# Side-chain replacements in a minibinder against a phage P1-related protein

A surface that mixes aromatic rings with charged groups poses a chemical problem: a binder must cover the nonpolar parts without stripping the polar ones of water and leaving them unpaired. The site on this bacterial phage P1-related protein presented such a mixture, spread over helices and loops. No binder described here was made or assayed, and all structures and binding effects are predictions.

Target sequence: MTDWLPELIHFHDHGKDWATYEAALYEAFKDDFVHAKPVYRGTALSMKRIPISKGKEATFWHIISDGADEANRLINFRRCERIRWARALVENSEKPEVKMWVAEKSHENRIHLWLEEDDFVVVIADRGTYLLFWTAYHVDRDHQRRKLLREYTEYQAKQKKQAP

Starting binder, 80 residues: MFTLEELEDKLENNYLRFMYDLIFGMVSNPEAYLKKLKFAYKQIIALTKDKKERKKLKKLYKKYYKKLKKKVKEVEKEMQ

The two are predicted to dock like this:
């Protein structure tokens, strides 16, 4: 069991009432991203704020939802429950249980942090002059795990070829 | 008197609660949730007489109904 992970925030503990739960999730998000920035190996992460929806930042909605389309977002309760894990994983990225690799996506480097045992991923976009929190998600399916393992293994193989 | 935003929130709350029950609950009759959403919609739409508000709420209801129906069909397939 990963001992530095925060407690889950469960929908049923908030009366199965979305408005109450959304407010609780946003308070956690503000604590973890707005009042103070997550720090990745000494560097603070920026986050995408625009577009604002219901007074809340784009990164908030992205962390708790599936899909890339803000207009058609689908709430993912497993991601909701783990909202505080995003900052925790960023700040514990050097722990031995965290798999890290860099992959090029959309002409930029993306840092992947994978807590394999707990099926949780954070992605950071390296913008050259700053780091941007890109996304966080729960790994729900075996084919997702297989893809992540392949990317990690390919990265490790590439690093071995570059080693002096 | 409820604002449009409050009425939209009421509809969203019902949709998400029903979706949660379908995803995590022990569901014997998935199709019943479509009837529950329709009933919630009818109660919500009755809280406003404004034509523009009613049109927006109907559009939102259709969006949620489509998503809920997709999940209902997935659950029904798993029960077979």
């Amino acid at each position: 069991m990963t001992d530095w992970l925060p407690e889950l925030i469960h929908f049923h503990d908030h009366g199965k009432d979305w408005a109450t739960y959304e407010a609780a999730l946003y308070e956690a998000f503000k604590d973890d991203f707005v009042h103070a920035k997550p720090v990745y190996r000494g560097t603070a992460l920026s986050m995408k704020r625009i577009p604002i929806s219901k007074g809340k930042e784009a990164t908030f909605w992205h962390i708790i939802s599936d899909g890339a389309d803000e207009a058609n977002r689908l709430i993912n309760f497993r991601r909701c429950e783990r909202i505080r894990w995003a900052r925790a994983l960023v700040e514990n990225s050097e722990k031995p249980e965290v798999k890290m690799w860099v992959a090029e996506k959309s002409h930029e480097n993306r840092i992947h942090l994978w807590l394999e045992e707990d099926d949780f991923v954070v992605v950071i976009a390296d913008r050259g002059t700053y780091l941007l929190f890109w996304t966080a998600y729960h790994v729900d399916r075996d084919h997702q795990r297989r893809k992540l393992l392949r990317e990690y293994t390919e990265y490790q193989a590439k690093q071995k070829k570059q080693a002096p | 008197m409820f604002t449009l935003e409050e009425l939209e929130d009421k509809l969203e709350n019902n949709y998400l609660r029903f979706m949660y029950d379908l995803i995590f609950g022990m569901v014997s009759n998935p199709e019943a949730y479509l009837k529950k959403l329709k009933f919630a919609y009818k109660q919500i739409i009755a809280l406003t007489k404004d034509k523009k508000e009613r049109k927006k709420l109907k559009k939102l209801y259709k969006k949620y109904y489509k998503k809920l129906k997709k999940k209902v069909k997935e659950v029904e397939k798993e029960m077979q």

The binder's first helix lay against target F11, K16, W18, I75 and F77, while its third helix reached target A71 and L74. A script chose the replacements, and each mutant was built from, and compared with, the best design so far.

## Y20M

Binder Y20 packed against target F11, K16 and F77 and hydrogen-bonded to H12. With Y20M, predicted binding came out weaker, and tyrosine stayed. The mutant could not be placed reliably on the target. A flexible methionine probably could not substitute for a broad ring lying among three side chains.

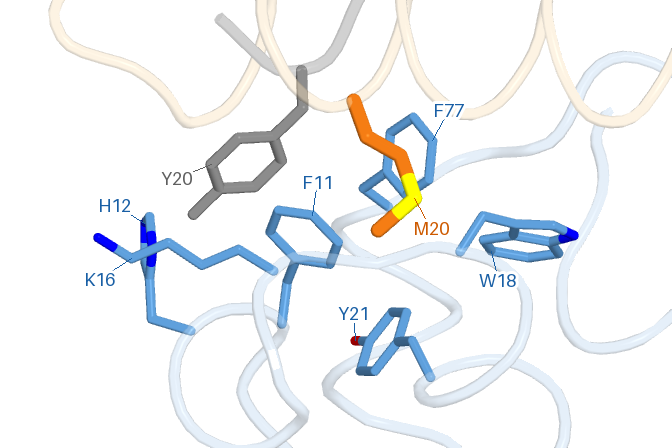
Y20M near target F11, H12, K16 and F77, with the old side chain in gray, the new one in orange and target residues in blue. In every panel, a dashed line is a polar contact in that particular model; the text counts only contacts that most of the models share.

## M19L

Binder M19, in the first helix, had no consistent contact with the target. Predicted affinity went up with M19L, and this mutant became the best design so far. Leucine packed against target F77, plausibly because its compact, branched side chain settled against the ring more readily than methionine did.

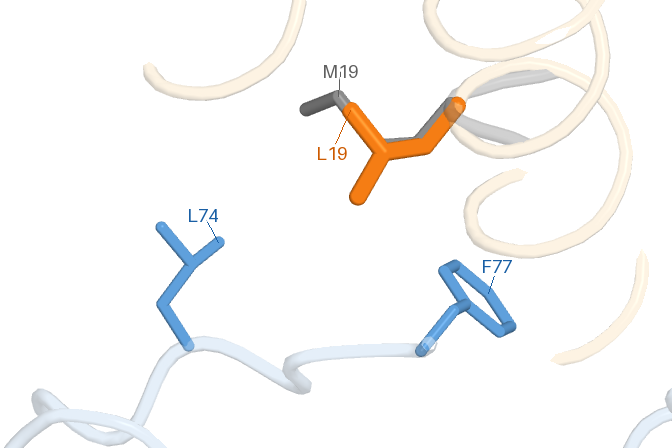
M19L with target L74 and F77.

## N13Q

Binder N13 packed against target W18 and hydrogen-bonded to D17 and the backbone of A19. N13Q gave a large loss in predicted affinity and was discarded. No dependable bound arrangement emerged. Glutamine retains the amide but adds a methylene, which in this setting may have put the hydrogen-bonding groups out of register.

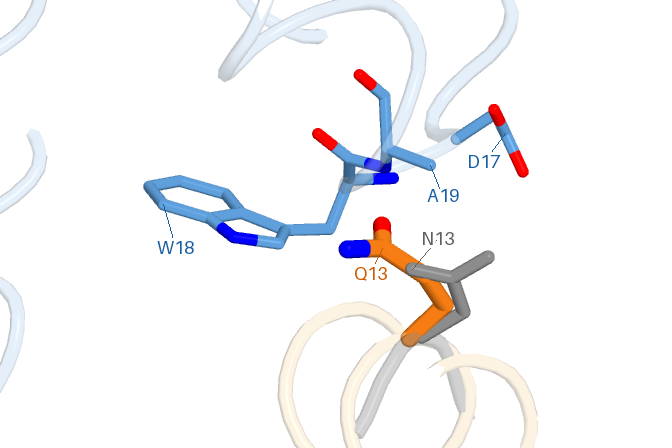
N13Q, overlaid on the earlier design's pose, with target D17, W18 and A19.

## R17F

Binder R17 lay against K16 in a target loop. The replacement R17F greatly weakened modelled binding, so arginine remained. The mutant's position on the target was uncertain. Arginine can lay its methylenes along a lysine while keeping its charge in water, which a rigid phenyl ring presumably could not imitate.

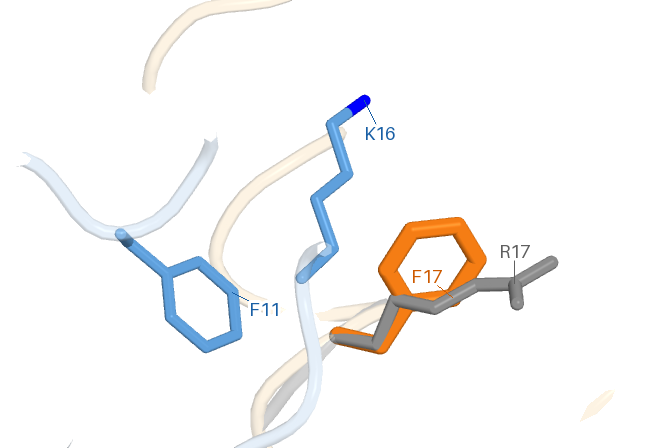
R17F, overlaid on the earlier design's pose, with target F11 and K16.

## Y20I

In the best design so far, binder Y20 still packed against target F11, K16 and F77. With Y20I in place, predicted binding was far weaker, and the mutant was dropped. Its contacts could not be assigned with confidence. Together with Y20M, this suggested that hydrophobicity alone was insufficient and that the ring's shape or hydroxyl mattered.

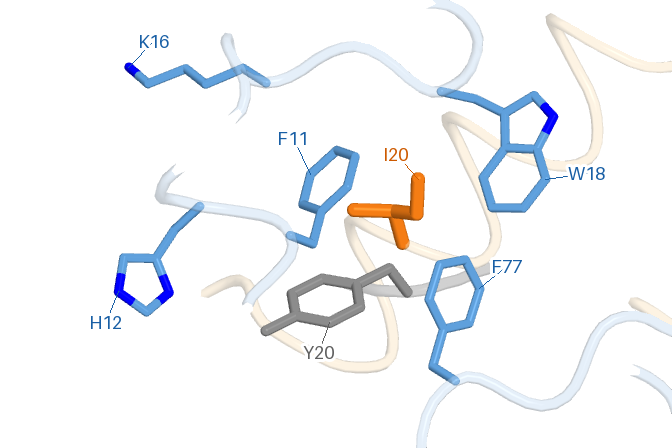
Y20I with target F11, H12, K16, W18 and F77.

## E12Q+R17F

Binder E12 touched target W18 and formed a salt bridge with K54, but also lay near the like charge of E22. Binder R17 rested on target K16. E12Q+R17F was predicted to make the binder bind worse and was not kept. No reliable complex was obtained. The loss was milder than with R17F alone, hinting that neutralizing position 12 offset some of the damage.

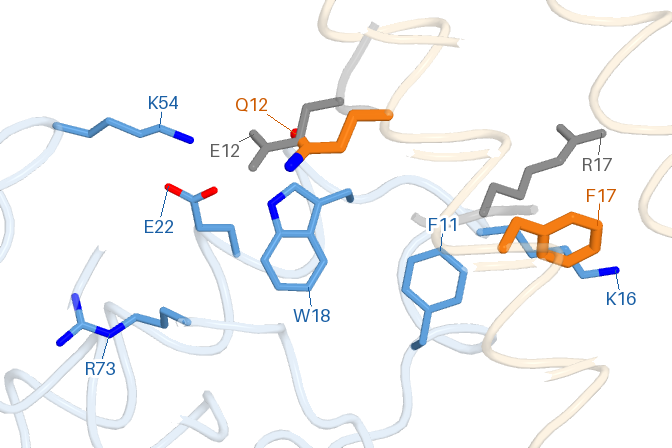
E12Q+R17F with target F11, K16, W18, E22 and K54.

## N13L+F24Y

Binder N13 contacted target D17, W18 and A19, while binder F24 packed against F77 and R78 in a target helix. With N13L+F24Y, computed binding came out far weaker, and neither replacement was carried forward. The binding mode was unresolved. Leucine cannot make the amide's hydrogen bonds, a possible cause, although this mutant alone could not separate the two changes.

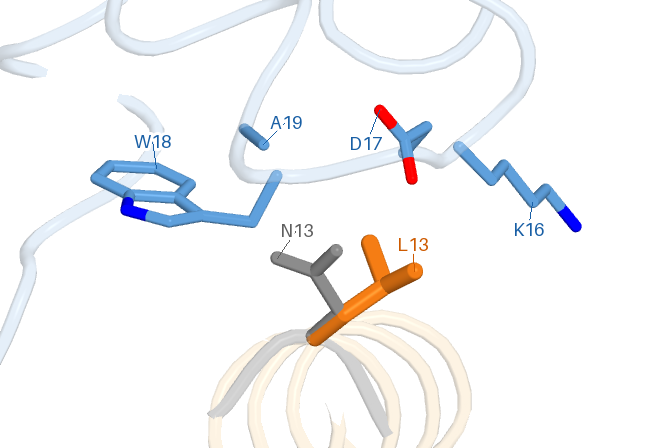
N13L, overlaid on the earlier design's pose, with target K16, D17, W18 and A19.

## L16F+R17K

Binder L16 sat among target W18, I75 and F77, and binder R17 adjoined target K16. Predicted affinity went down with L16F+R17K, and the pair was rejected. Phenylalanine kept W18 and I75 but lost F77, while lysine only grazed target K16. A poorly fitting ring, a shorter basic side chain, or both could have been responsible.

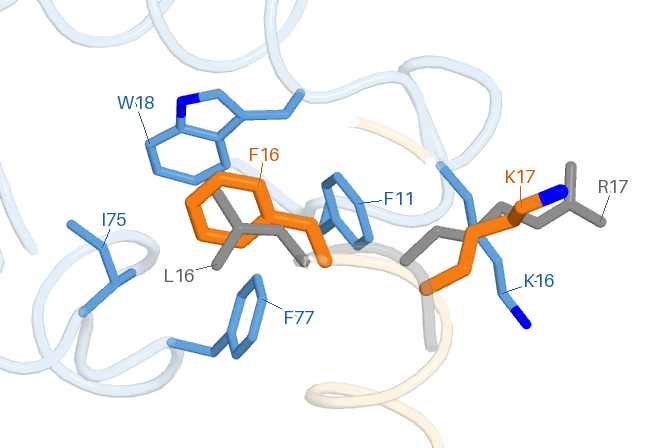
L16F+R17K with target K16, W18, I75 and F77.

## F24L

Binder F24 covered target F77 and R78. F24L brought a loss in predicted affinity, so phenylalanine was retained. The model found no convincing placement for the mutant. Leucine may have lacked the reach and flat face of an aromatic ring.

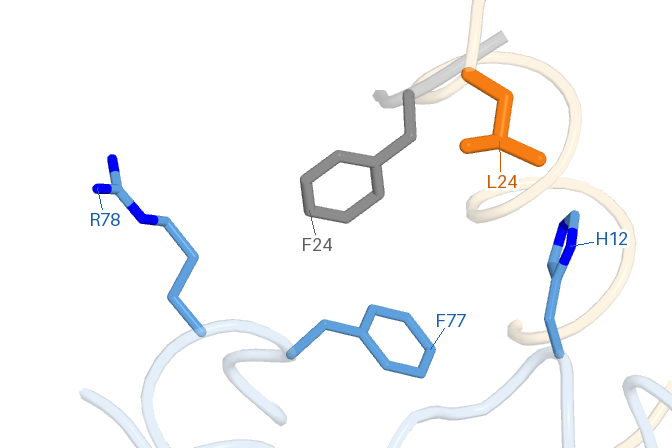
F24L with target H12, F77 and R78.

## R17V+L19F

Binder R17 and L19 packed against target K16 and F77, respectively. The effect of R17V+L19F was to weaken modelled binding, and both were set aside. Valine merely brushed target F11 and K16, and phenylalanine scarcely reached F77. The binder also shifted, losing the salt bridge from its E12 to target K54 and a hydrogen bond from its K67 to the target R73 backbone. Either replacement might have unseated the helix.

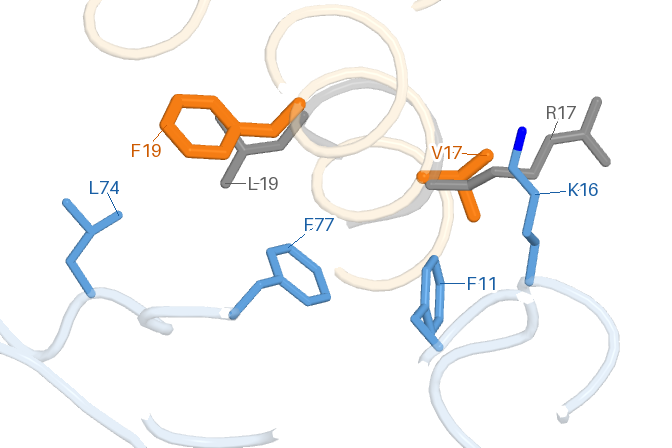
R17V+L19F with target F11, K16, L74 and F77.

## Y15S

Binder Y15, in the first helix, made only glancing contact with target L74. With Y15S in place, binding was predicted to be far weaker, and tyrosine stayed. The mutant had no well-defined position on the target. So slight a contact did not explain the loss; the ring may have supported the binder's own fold.

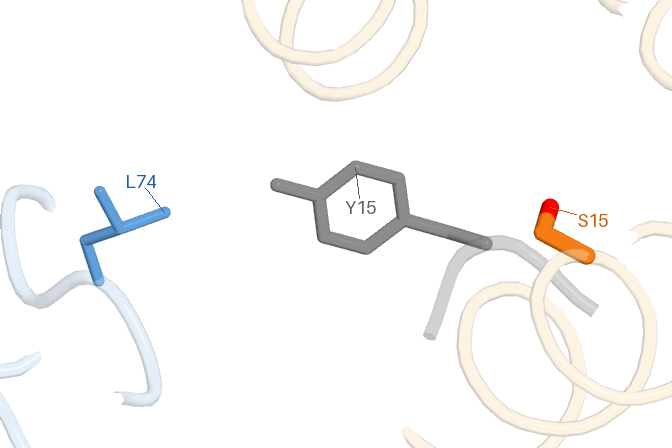
Y15S, overlaid on the earlier design's pose, with target L74.

## L16E+R17T

Binder L16 occupied the nonpolar patch of target W18, I75 and F77, with binder R17 against target K16. L16E+R17T was expected from the calculation to make the binder bind far worse, and it was discarded. No trustworthy complex resulted. Burying a carboxylate in that patch would be costly, although the short threonine could also have contributed.

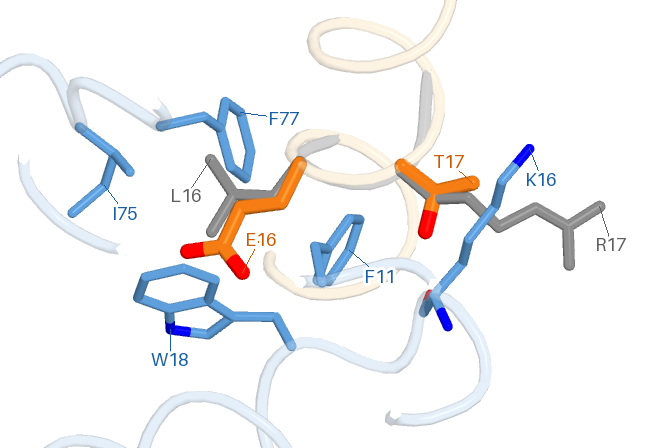
L16E+R17T, overlaid on the earlier design's pose, with target K16, W18, I75 and F77.

## F24Y

Binder F24 still lay against target F77 and R78. With F24Y alone, predicted binding came out stronger, giving a new best design so far. Tyrosine kept F77 but no longer packed against R78, so the contacts did not account for the gain. Its hydroxyl may have suited these partly polar surroundings. The result also pointed to N13L as the harmful member of N13L+F24Y.

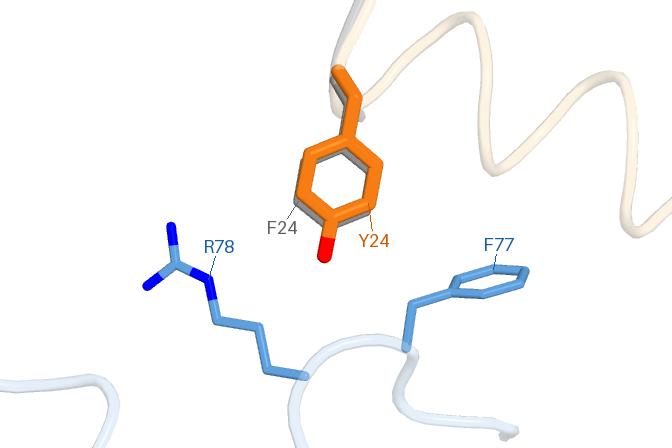
F24Y with target F77 and R78.

## E12Q+I23M

Binder E12 touched target W18 and lay between the opposite charges of K54 and E22, while binder I23 made no lasting target contact. Predicted affinity rose sharply with E12Q+I23M, and both were carried forward. Glutamine only skimmed target W18 and I75, giving up the salt bridge along with the repulsion, and methionine reached F77.

Elsewhere, binder Y20 regained its hydrogen bond to target H12, binder R17 met F11, and binder N13 exchanged the A19 backbone for that of W18. Binder Y24 lost target F77, and binder K67 lost its bond to the R73 backbone. Relief of repulsion and new packing may both have helped, but neither replacement was tried alone.

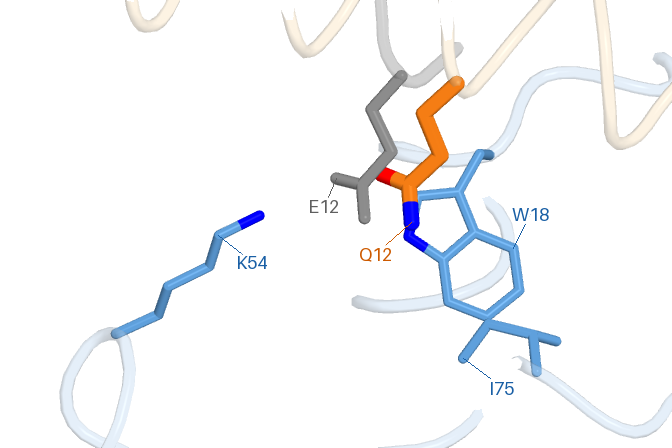
E12Q with target W18, K54 and I75.

## N13Q+K67Q

Binder N13 now hydrogen-bonded to the target W18 backbone, and binder K67, in the third helix, packed against target L74. N13Q+K67Q produced a gain in predicted affinity and was kept. Q13 bonded to the backbones of target K16 and W18 and packed against D17, while Q67 retained L74. Binder R17 lost target F11, and binder Y64 lost L74.

N13Q had been strongly unfavorable in the earlier model. The intervening replacements may have made room for the longer amide, or K67Q may have supplied the benefit.

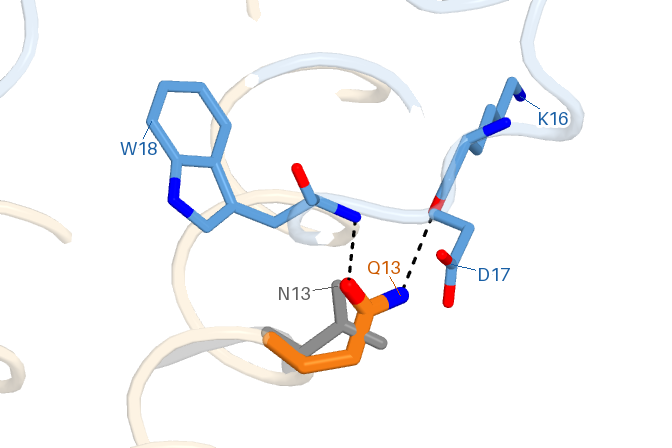
N13Q with target K16, D17 and W18.

## The best design

This last mutant, carrying E12Q+N13Q+M19L+I23M+F24Y+K67Q, was the best overall. It was predicted to bind far better than the starting design, with a confidently modelled interface.

Final sequence: MFTLEELEDKLQQNYLRFLYDLMYGMVSNPEAYLKKLKFAYKQIIALTKDKKERKKLKKLYKKYYKQLKKKVKEVEKEMQ

In this complex, binder Y24 packed against and hydrogen-bonded to target E81, and binder D9 formed a salt bridge with target K54.

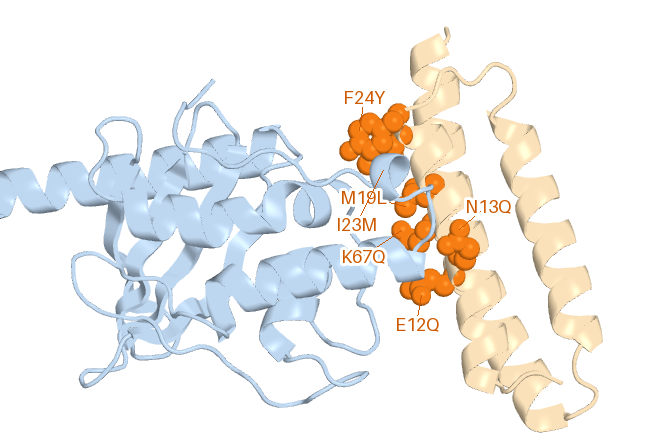
The whole final complex, with the target in pale blue, the binder in pale orange and side chains that differ from the start as orange spheres.

## What the target wants from a binder

The predictions favored nonpolar coverage of target F77 by binder L16, L19, Y20 and M23, with L16 also meeting W18 and I75. They favored tyrosine at binder positions 15, 20 and 24, and arginine at 17 against target K16, which also paired with binder D21. Position 13 called for an amide able to bond to the target loop, its best length apparently depending on context. Glutamines at 12 and 67 were favored only within paired replacements, while binder K63 and Q67 held the third helix against target L74.

The models argued against replacing the rings at 15, 20 and 24 with the nonaromatic residues tried, and against phenylalanine at 17 or leucine at 13. With less certainty, because these changes came in pairs, they disfavored a charge at 16, phenylalanine at 16 or 19, and shorter side chains at 17.